User: The target is the membrane complex biogenesis BtpA family protein from Roseibium marinum.
Target sequence: MPLGVCILRNDARAALAVAHAIDARFIRVCILGSPRVTDQGLIEGTAAELLRDRARLQTDIRIWADVDIKHSYALSPHYSLERDAADLVTRSHADVVIVTGAATGVPIQESHLSKLRGKIGVPVMVGSGVSEATIGELAGVSDGLIVGTSLKEGKGPDALISLAKTKSLVEALRAGPGR
Starting minibinder sequence: DDLKLVKLTVNVGGKELTSTAVAPEDDDDDDDDFLSSGMLAALLELELSDDGVSRFDTELVFPVKN

Backbone model:
């Protein structure tokens, strides 16, 4: 089974080192390029250092970058989703772009996915809001989906992935209008 | 296309970490780009501390083949 690695608190260089050590295929980086304002202050992207490390390790581990990560705000009022996503690809060399909702309980706008898919030269992934109820529509406008909460038994940090919920989600994906 | 629970075991910093994921019973494309081949993947979410890995969580990645 292919593996990816994400290190909390946006430690992309640690994520790459861990991914290389365990033979993972990709890393997820919440803030790769343009700085974001967060509840932890200003977090700056680390693309240049990350790309030097990848070259030094002689690995082709893919970089999956969030655009407009939830619980954060753009530094400039002139940014748009499309411009930020294009910059992640062309300037920061993201291999995949991940779109999430703006905050907890705010759904992903399908129009944002449609505007990016096929226009930025890399796959566009859904990173939040995926459930049995939403997967069919979200799959129609994306290249894939990252799912956590809807697959878990119960709530909390120790919840495990449920086989039954995973089967139900896969059936909903296969039955979706976009196939 | 039967799915099964799998135990993921990884060694990070000399410490063995274990999680649960779901995979197809027949995993036949280890060397391909899994996004283009439609393979499930696992995303491991780690929290690092001064003492090593303090949190280990797992999500699944579902490619959409068009």
């Amino acid at each position: 089974m292919p593996l990816g690695v994400c290190i909390l608190r946006n430690d992309a260089r640690a994520a790459l080192a861990v991914a290389h050590a365990i033979d993972a295929r990709f890393i997820r980086v919440c803030i790769l390029g343009s700085p974001r304002v967060t509840d932890q202050g200003l977090i700056e992207g680390t693309a240049a250092e990350l790309l030097r490390d990848r070259a030094r390790l002689q690995t082709d581990i893919r970089i999956w970058a969030d655009v407009d990560i939830k619980h954060s705000y753009a530094l400039s009022p002139h940014y748009s989703l499309e411009r930020d996503a294009a910059d992640l690809v062309t300037r920061s060399h993201a291999d995949v772009v991940i779109v999430t909702g703006a905050a907890t309980g705010v759904p992903i706008q399908e129009s944002h996915l449609s505007k990016l898919r096929g226009k930025i030269g890399v796959p566009v992934m859904v990173g939040s809001g995926v459930s049995e109820a939403t997967i069919g529509e979200l799959a129609g406008v994306s290249d894939g989906l990252i799912v956590g909460t809807s697959l878990k038994e119960g709530k909390g940090p120790d919840a495990l992935i449920s086989l039954a919920k995973t089967k139900s989600l896969v059936e909903a994906l296969r039955a979706g209008p976009g196939r | 296309d039967d799915l099964k629970l799998v135990k993921l075991t990884v060694n990070v910093g000399g410490k063995e970490l274990t999680s649960t994921a779901v995979a197809p019973e027949d995993d036949d494309d280890d060397d391909d780009d899994f996004l283009s081949s439609g393979m499930l993947a696992a995303l491991l979410e780690l929290e690092l501390s001064d003492d090593g890995v303090s949190r280990f969580d797992t999500e699944l990645v579902f490619p959409v083949k068009n």
Nothing here is measured in a laboratory: the structures and the effects on binding are all computed. Up, down, or flat: predicted binding after L3→F + A41→K + E47→Y + R55→H in the starting binder?

Reply: Down, and by a large margin, in the predictions. In the start, binder L3 rests against target K167 and V170, A41 sits on target P2, and R55 only grazes target P157. E47 lies over target L8 and forms a salt bridge with target R9. The mutant gives no trustworthy modelled pose, so its new contacts can't be read. One plausible contributor is E47→Y, which removes the negative charge that pairs with R9, but the four mutations aren't separated. The start remains the best design so far.

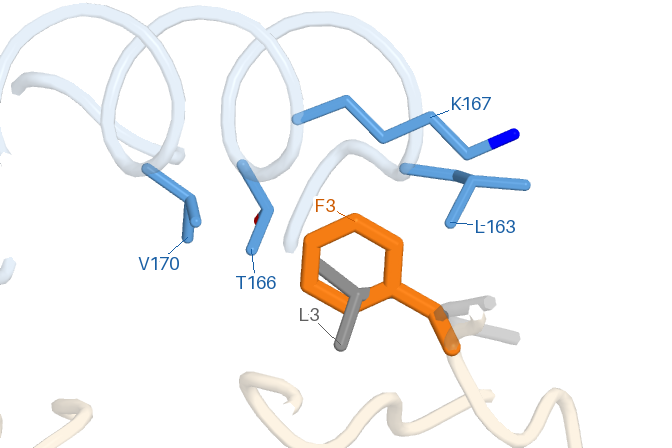
Binder L3→F, with the old side chain in gray, the new one in orange and target residues L163, T166, K167 and V170 in blue. The close-ups each come from a single predicted structure, whose polar contacts are dashed; a bond that most other predictions lack is treated as absent in the text.

User: Back to the start, then. Does predicted binding survive L35→E + E45→N + L46→A + E59→K intact?

Reply: No, it is predicted to weaken. E59 begins in a salt bridge with target R28, while also touching target I146, V147 and G148. K59 keeps those three neighbors but puts a positive charge close to R28, and that repulsion probably hurts. Elsewhere, E35 gives up L35's contacts with target W64, P123 and M125 for a salt bridge with target R62. A46 keeps its backbone hydrogen bonds to target C6 and L8 but loses I7, and N45 still only brushes C6. The start stays in place.

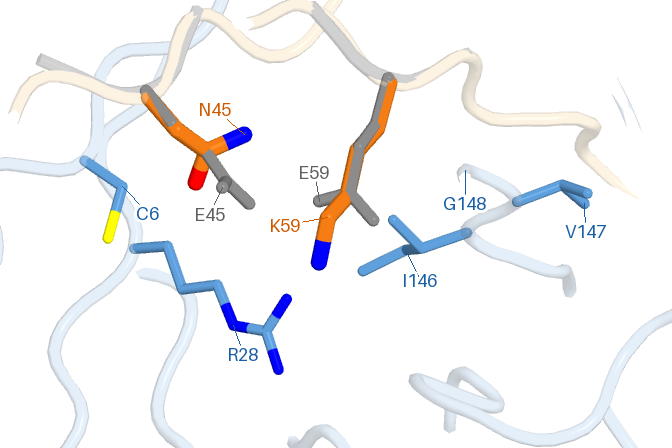
Binder E59→K and E45→N, near target residues C6, R28, I146, V147 and G148.

User: Does L3→D + D30→N + L46→F + E47→K strengthen the predicted binding of the start to the target?

Reply: No, predicted binding gets much weaker. The residues being replaced are L3, on target K167 and V170; D30, which lightly touches target R25; L46, on target I7 with backbone bonds to C6 and L8; and E47, the partner of target R9. No reliable pose comes out of the modelling, so the reason has to be tentative: K47 would bring a positive charge to a spot where E47 meets a positive arginine. The start is still the best design so far.

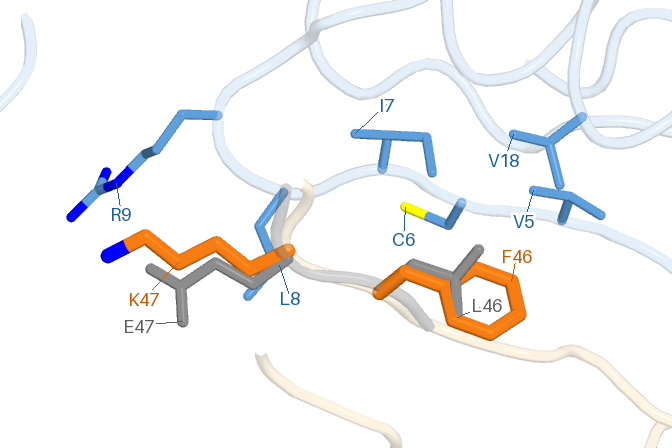
Binder L46→F and E47→K, near target residues V5, C6, I7, L8, R9 and V18.

User: What is the expected affinity change for the L5→F + D32→E + L43→F variant of the start?

Reply: A decrease, according to the predictions. Yet F43 keeps all of L43's target contacts (G4, V5, F26 and R28) and adds W64 and I146. F5 still rests on target L163, as L5 does, and E32 loses only a faint touch on target R25. The contacts don't explain the drop, which shows that a longer list of neighbors needn't mean a better predicted binder. None of these mutations is kept.

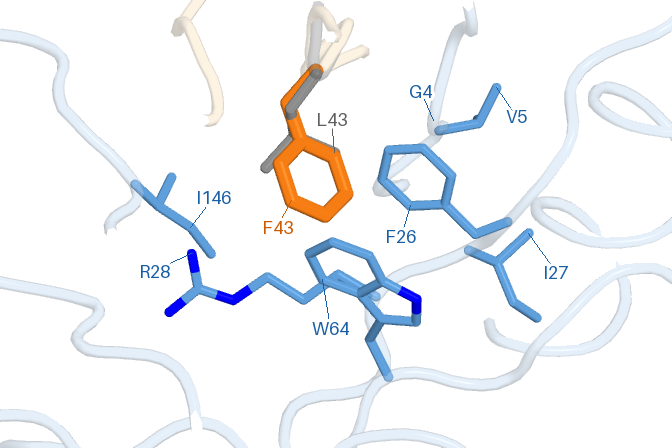
Binder L43→F, near target residues G4, V5, F26, I27, R28, W64 and I146.

User: Up, down, or flat: predicted binding of the start after L5→F + L44→T + F62→L?

Reply: Down. F62 sits among target V147, L151, L169, V170 and L173, and its backbone pairs with target L145. L62 keeps the backbone pairing but loses L151 and V170, perhaps because the smaller side chain fills less of this greasy pocket. F5 again keeps target L163, and T44 keeps L44's backbone bonds to target G4 and C6. The loss can't be pinned on one mutation, and the start carries on.

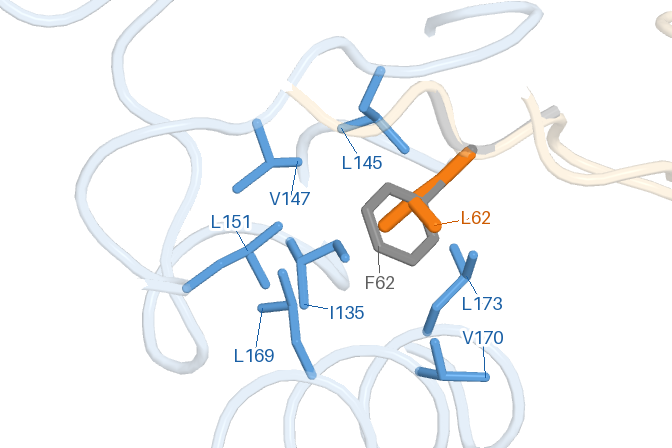
Binder F62→L, near target residues I135, L145, V147, L151, L169, V170 and L173.

User: Does the start's predicted binding survive A21→P + D30→S + A42→I + L46→Y intact?

Reply: No, it weakens greatly in the predictions. A42 is a small residue against target M1, with backbone bonds to target P2 and G4. L46 pairs through its backbone with target C6 and L8 and covers I7, while A21 and D30 make only light contacts. The mutant's modelled pose can't be trusted. A possible cause is P21, since proline lacks the backbone hydrogen that strands use for pairing, but the other three mutations could matter as much. The start stays.

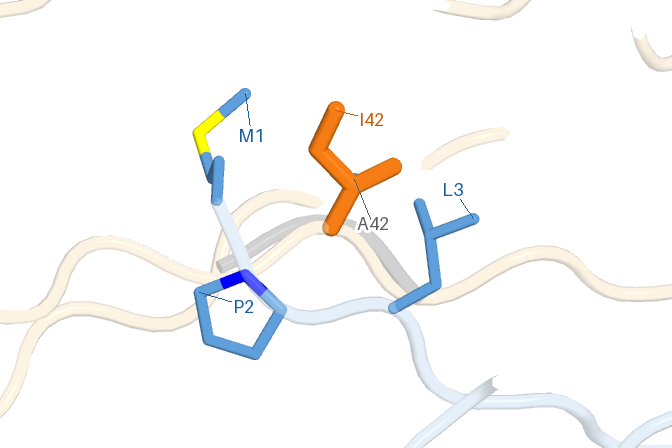
Binder A42→I, near target residues M1, P2 and L3.

User: Does D1→E + T58→N + V61→L + K65→I strengthen the predicted binding of the start?

Reply: No, it is predicted to get weaker. E1 preserves D1's salt bridge with target R174, and L61 keeps V61's contact with target W64 while adding M125 and I146. N58 keeps the backbone bond to target K152 but loses T58's contact with I161, and I65 loses a light touch on target R179. The more polar N58 may suit the I161 side less well, though that is only one candidate. The start is still the design to beat.

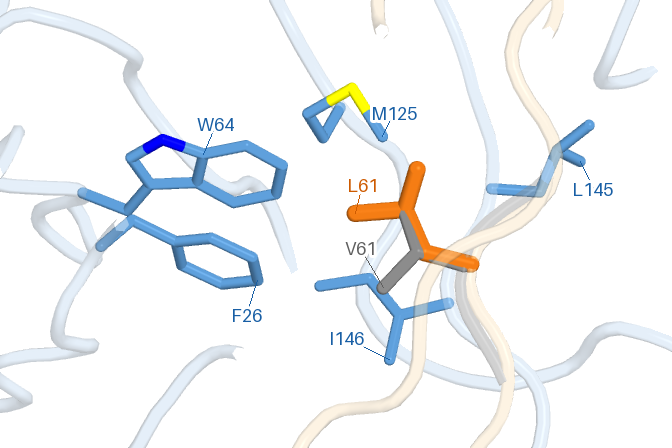
Binder V61→L, near target residues F26, W64, M125, L145 and I146.

User: What is the expected affinity change when the start takes D30→W + V53→P + V64→I?

Reply: An increase, by prediction. D30 merely grazes target R25, whereas W30 lies against target M1, P2 and R25. I64 keeps V64's neighbors, target A139, D143 and G144, along with the backbone pairing to D143, and it reaches L145 and L173 as well. P53 touches nothing on the target, as V53 doesn't either. The larger nonpolar side chains at 30 and 64 probably help by covering more target surface, but their shares aren't separated. All three mutations are carried forward in the new best design so far.

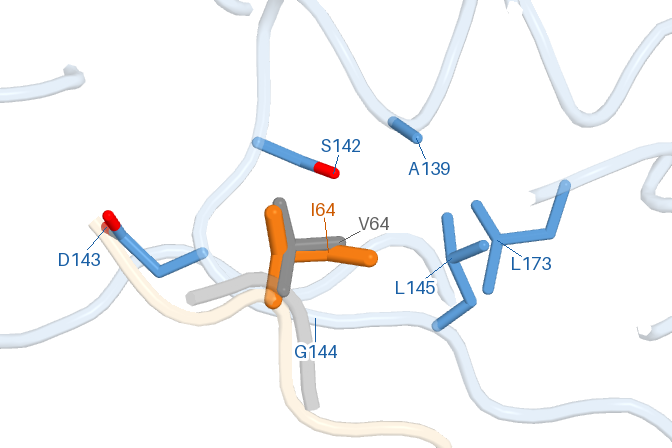
Binder V64→I, near target residues A139, S142, D143, G144, L145 and L173.

User: Starting from that new best, up, down, or flat: predicted binding after A23→M + L40→Y + A41→N + L43→W?

Reply: Down, and steeply, in the modelled ranking. M23 stays on target M1 and N41 on target P2. Y40 leaves its light touches on M1 and P2 for target V170. W43 keeps target G4, F26 and R28, swaps V5 for I146, and is much bulkier than leucine. Nearby, F34 loses P2 and A42 loses M1, so the added bulk may be crowding its surroundings. The design with W30, P53 and I64 remains the best.

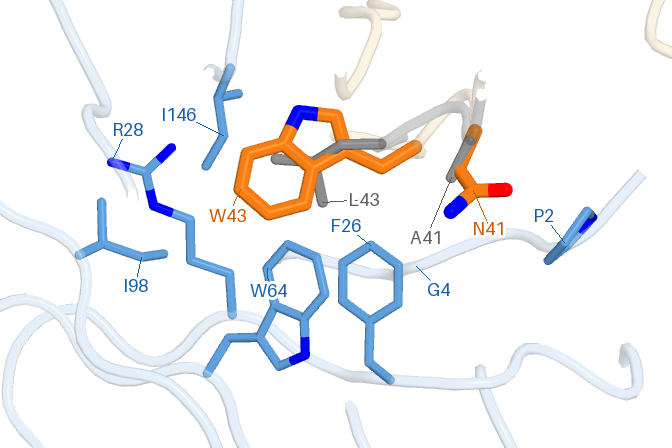
Binder L43→W and A41→N, near target residues P2, G4, F26, R28, W64, I98 and I146.

User: Does that design's predicted binding survive D1→N + L5→M + F56→Y + V61→E intact?

Reply: No, it weakens severely in the predictions. Before the change, L5 covers target L163, F56 meets target L8, V61 rests on target W64, and D1 just reaches R174. Afterwards there is no dependable pose to inspect. E61 would set a charge against the largely nonpolar face of W64, a likely penalty, though the mutant doesn't isolate it. The best design so far is unchanged.

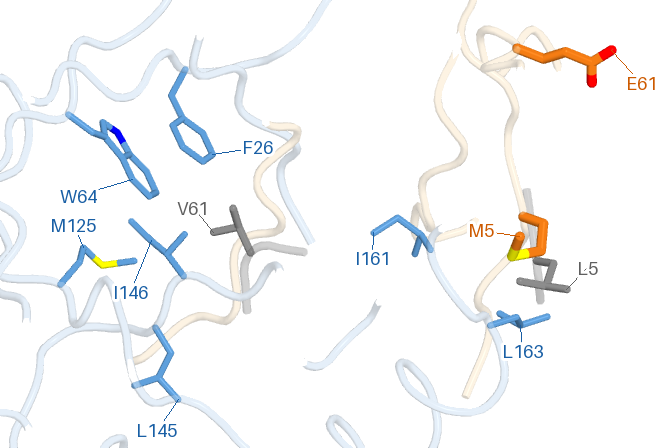
Binder L5→M and V61→E, near target residues F26, W64, M125, L145, I146, I161 and L163.

User: Does D1→S + D2→E + E25→V + S54→K strengthen its predicted binding to the target?

Reply: Yes, predicted binding gets stronger. The contacts don't say why: residue 1 lightly touches target R174 both before and after, and positions 2, 25 and 54 have no steady target contact in either design. The gain can't be assigned to any one of them. All four mutations are carried forward, joining W30, P53 and I64 in the best design so far.

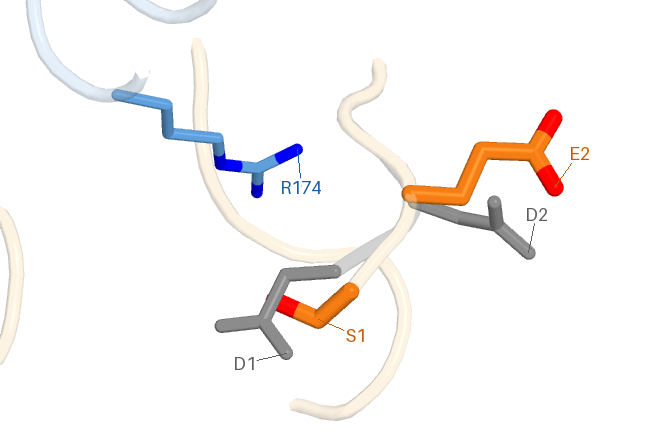
Binder D1→S and D2→E, near target residue R174.

User: What is the expected affinity change if this updated best takes L35→F + E59→L + F62→N?

Reply: A large decrease. F35 actually gains neighbors, adding target V96, P123, M125 and D143 to W64. L59, however, loses the salt bridge with target R28, and N62 keeps only the backbone pairing with L145, losing V147, L151 and L169. A small polar side chain is a poor stand-in for phenylalanine in that nonpolar pocket, which probably contributes, as may the lost charge pair. The mutant is dropped.

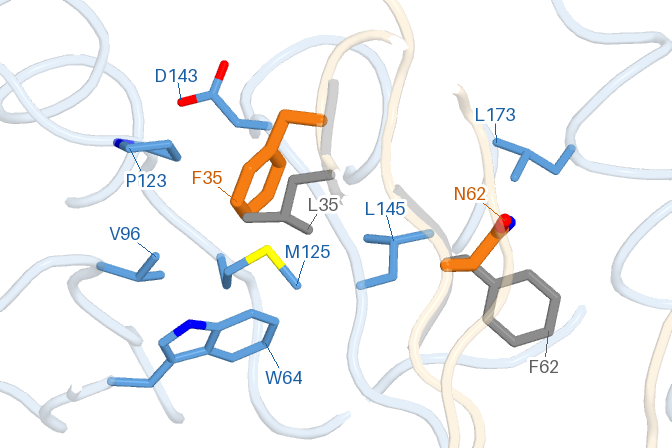
Binder F62→N and L35→F, near target residues W64, V96, P123, M125, D143, L145 and L173.

User: Up, down, or flat: predicted binding of the best design so far after R55→Y + L60→F + K65→Y?

Reply: Down. F60 has the same target contacts as L60: the backbone pairing with V147 and the side-chain contacts with L151 and I161. Y55 and Y65 lose only faint touches on target P157 and R179. Binder T20 and V22 pick up I161, while A23 lets go of target M1. These small shifts don't clearly account for the result, and the best design so far stays as it is.

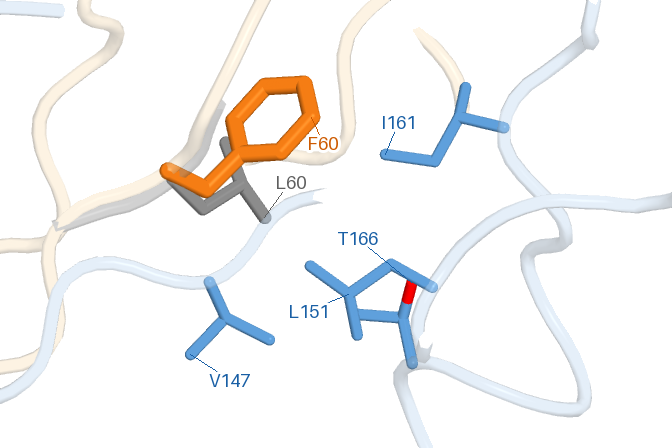
Binder L60→F, near target residues V147, L151, I161 and T166.

User: Does its predicted binding survive L44→H + T58→I + F62→Y intact?

Reply: No, a large loss is predicted. H44 keeps the backbone bonds to target G4 and C6, and I58 keeps both the backbone bond to K152 and the contact with I161. Y62 still pairs with L145 through its backbone, but its side chain trades target V147, L151 and L169 for V170 and L173. Tyrosine's polar hydroxyl may fit poorly among these nonpolar residues, although H44 and I58 could share the blame. Nothing is carried forward.

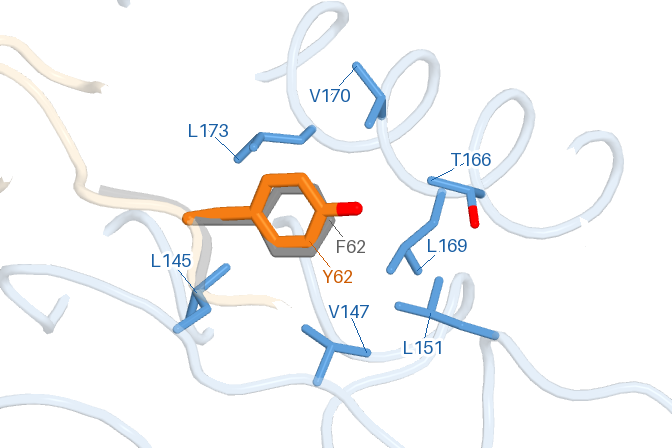
Binder F62→Y, near target residues L145, V147, L151, T166, L169, V170 and L173.

User: Does W30→D + L35→I + E47→D + F62→L strengthen the predicted binding of the best design so far?

Reply: No, it stays about the same in the predictions. D30 loses target P2 and R25, D47 keeps L8 but not the salt bridge with R9, and L62 holds the L145 backbone pairing with only L173 beside its side chain. On the other side, I35 keeps W64 and adds P123, while binder D27 and D31 gain hydrogen bonds to target M1 and R25. Gains and losses may be offsetting each other. With no improvement, W30, L35, E47 and F62 all stay.

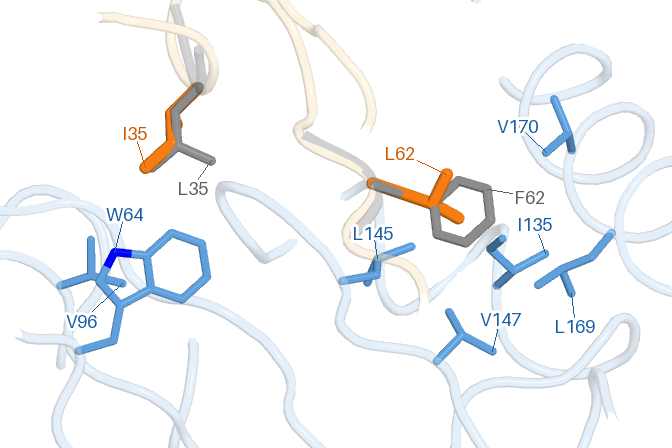
Binder F62→L and L35→I, near target residues W64, V96, I135, L145, V147, L169 and V170.

User: What is the expected affinity change for the E47→A + R55→Y + E59→Y + L60→F variant of the best design so far?

Reply: A decrease, and a large one. A47 loses the salt bridge with target R9 and barely reaches L8. Y59 keeps target I146, V147 and G148 but loses the salt bridge with R28. F60 again matches L60's contacts, and Y55 still only skims P157. Losing two negative charges that face arginines is a reasonable suspect, though the mutations come as a set. The best design so far holds.

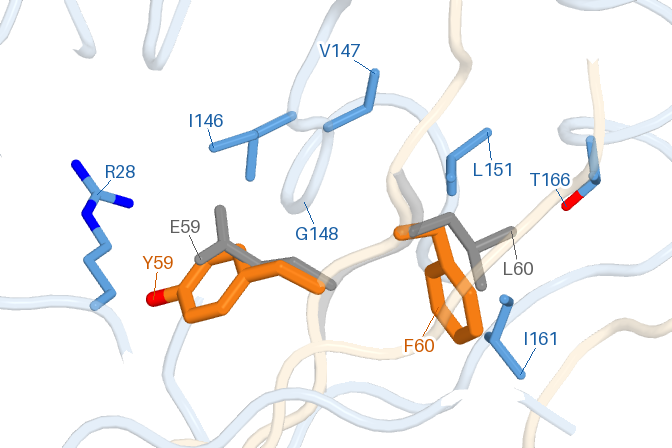
Binder L60→F and E59→Y, near target residues R28, I146, V147, G148, L151, I161 and T166.

User: Up, down, or flat: its predicted binding after L3→E + L35→R + L44→M?

Reply: Down. E3 looks good on paper, keeping target K167 and V170 and adding a salt bridge with R174. M44 keeps the backbone bonds to target G4 and C6. R35, though, loses target W64, and neighboring F34 moves from P2 and F26 to P123 and M125. Swapping a nonpolar side chain for a charged one beside W64 may outweigh the new salt bridge. The mutant is set aside.

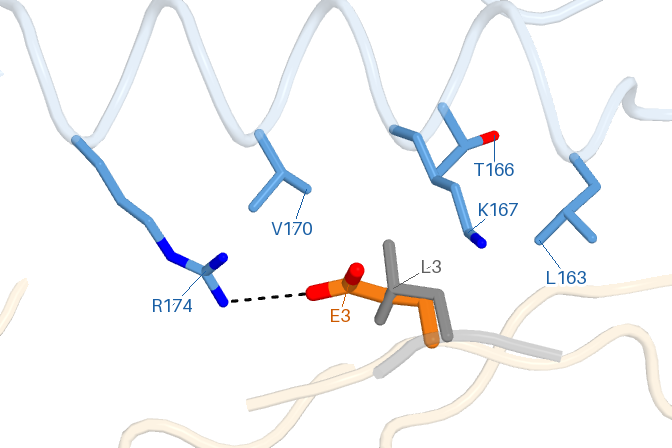
Binder L3→E, near target residues L163, T166, K167, V170 and R174.

User: Which design is the overall best, then?

Reply: The one carrying D1→S, D2→E, E25→V, D30→W, V53→P, S54→K and V64→I, which is predicted to bind far better than the start.
Final sequence: SELKLVKLTVNVGGKELTSTAVAPVDDDDWDDDFLSSGMLAALLELELSDDGPKRFDTELVFPIKN

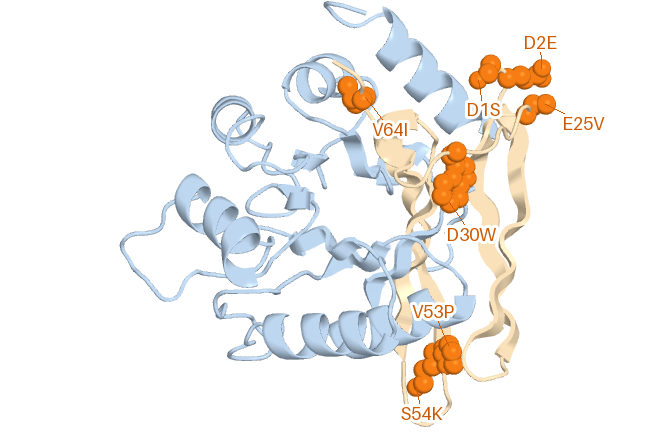
The whole final complex, with the target in pale blue, the binder in pale orange, and the side chains that differ from the start as orange spheres.

User: What do the predictions say this target wants from a binder?

Reply: They favor a mostly nonpolar face with a few well-placed negative charges. Binder strand 3 pairs with the target strand around G4 to L8, and strand 4 pairs with L145 and V147. Keeping those backbone bonds isn't enough, because many weaker mutants keep them too.

At binder 43, 46 and 60, the predictions favor leucine: the aromatic replacements tried there all come in weaker mutants, as does L46→A. L3 and L5 also do best left alone. Position 62 favors phenylalanine in its nonpolar pocket. Leucine there appears once in a weaker mutant and once in an equal one, while asparagine and tyrosine appear only in much weaker ones. Position 35 should stay nonpolar beside W64: isoleucine is tolerated in the equal mutant, but glutamate and arginine come with losses, and so does the bulkier phenylalanine. Alanine is the safer choice at 41 and 42, near P2 and M1.

E59 opposite R28 looks worth keeping, since lysine, leucine and tyrosine all come with losses. E47 opposite R9 is less clear: tyrosine, lysine and alanine accompany large losses, yet aspartate sits in the equal mutant even without the salt bridge. W30 and I64 arrive together in a better design, but W30→D also appears in that equal mutant, so the tryptophan may not be essential.

What to avoid, then, is positive charge near R9 and R28, polar groups in the pocket around F62, and extra bulk where leucine or alanine already fits. Most mutations are tested in groups, so these are leanings rather than rules. The gain from positions 1, 2, 25 and 54 is a reminder that contacts alone don't explain every prediction.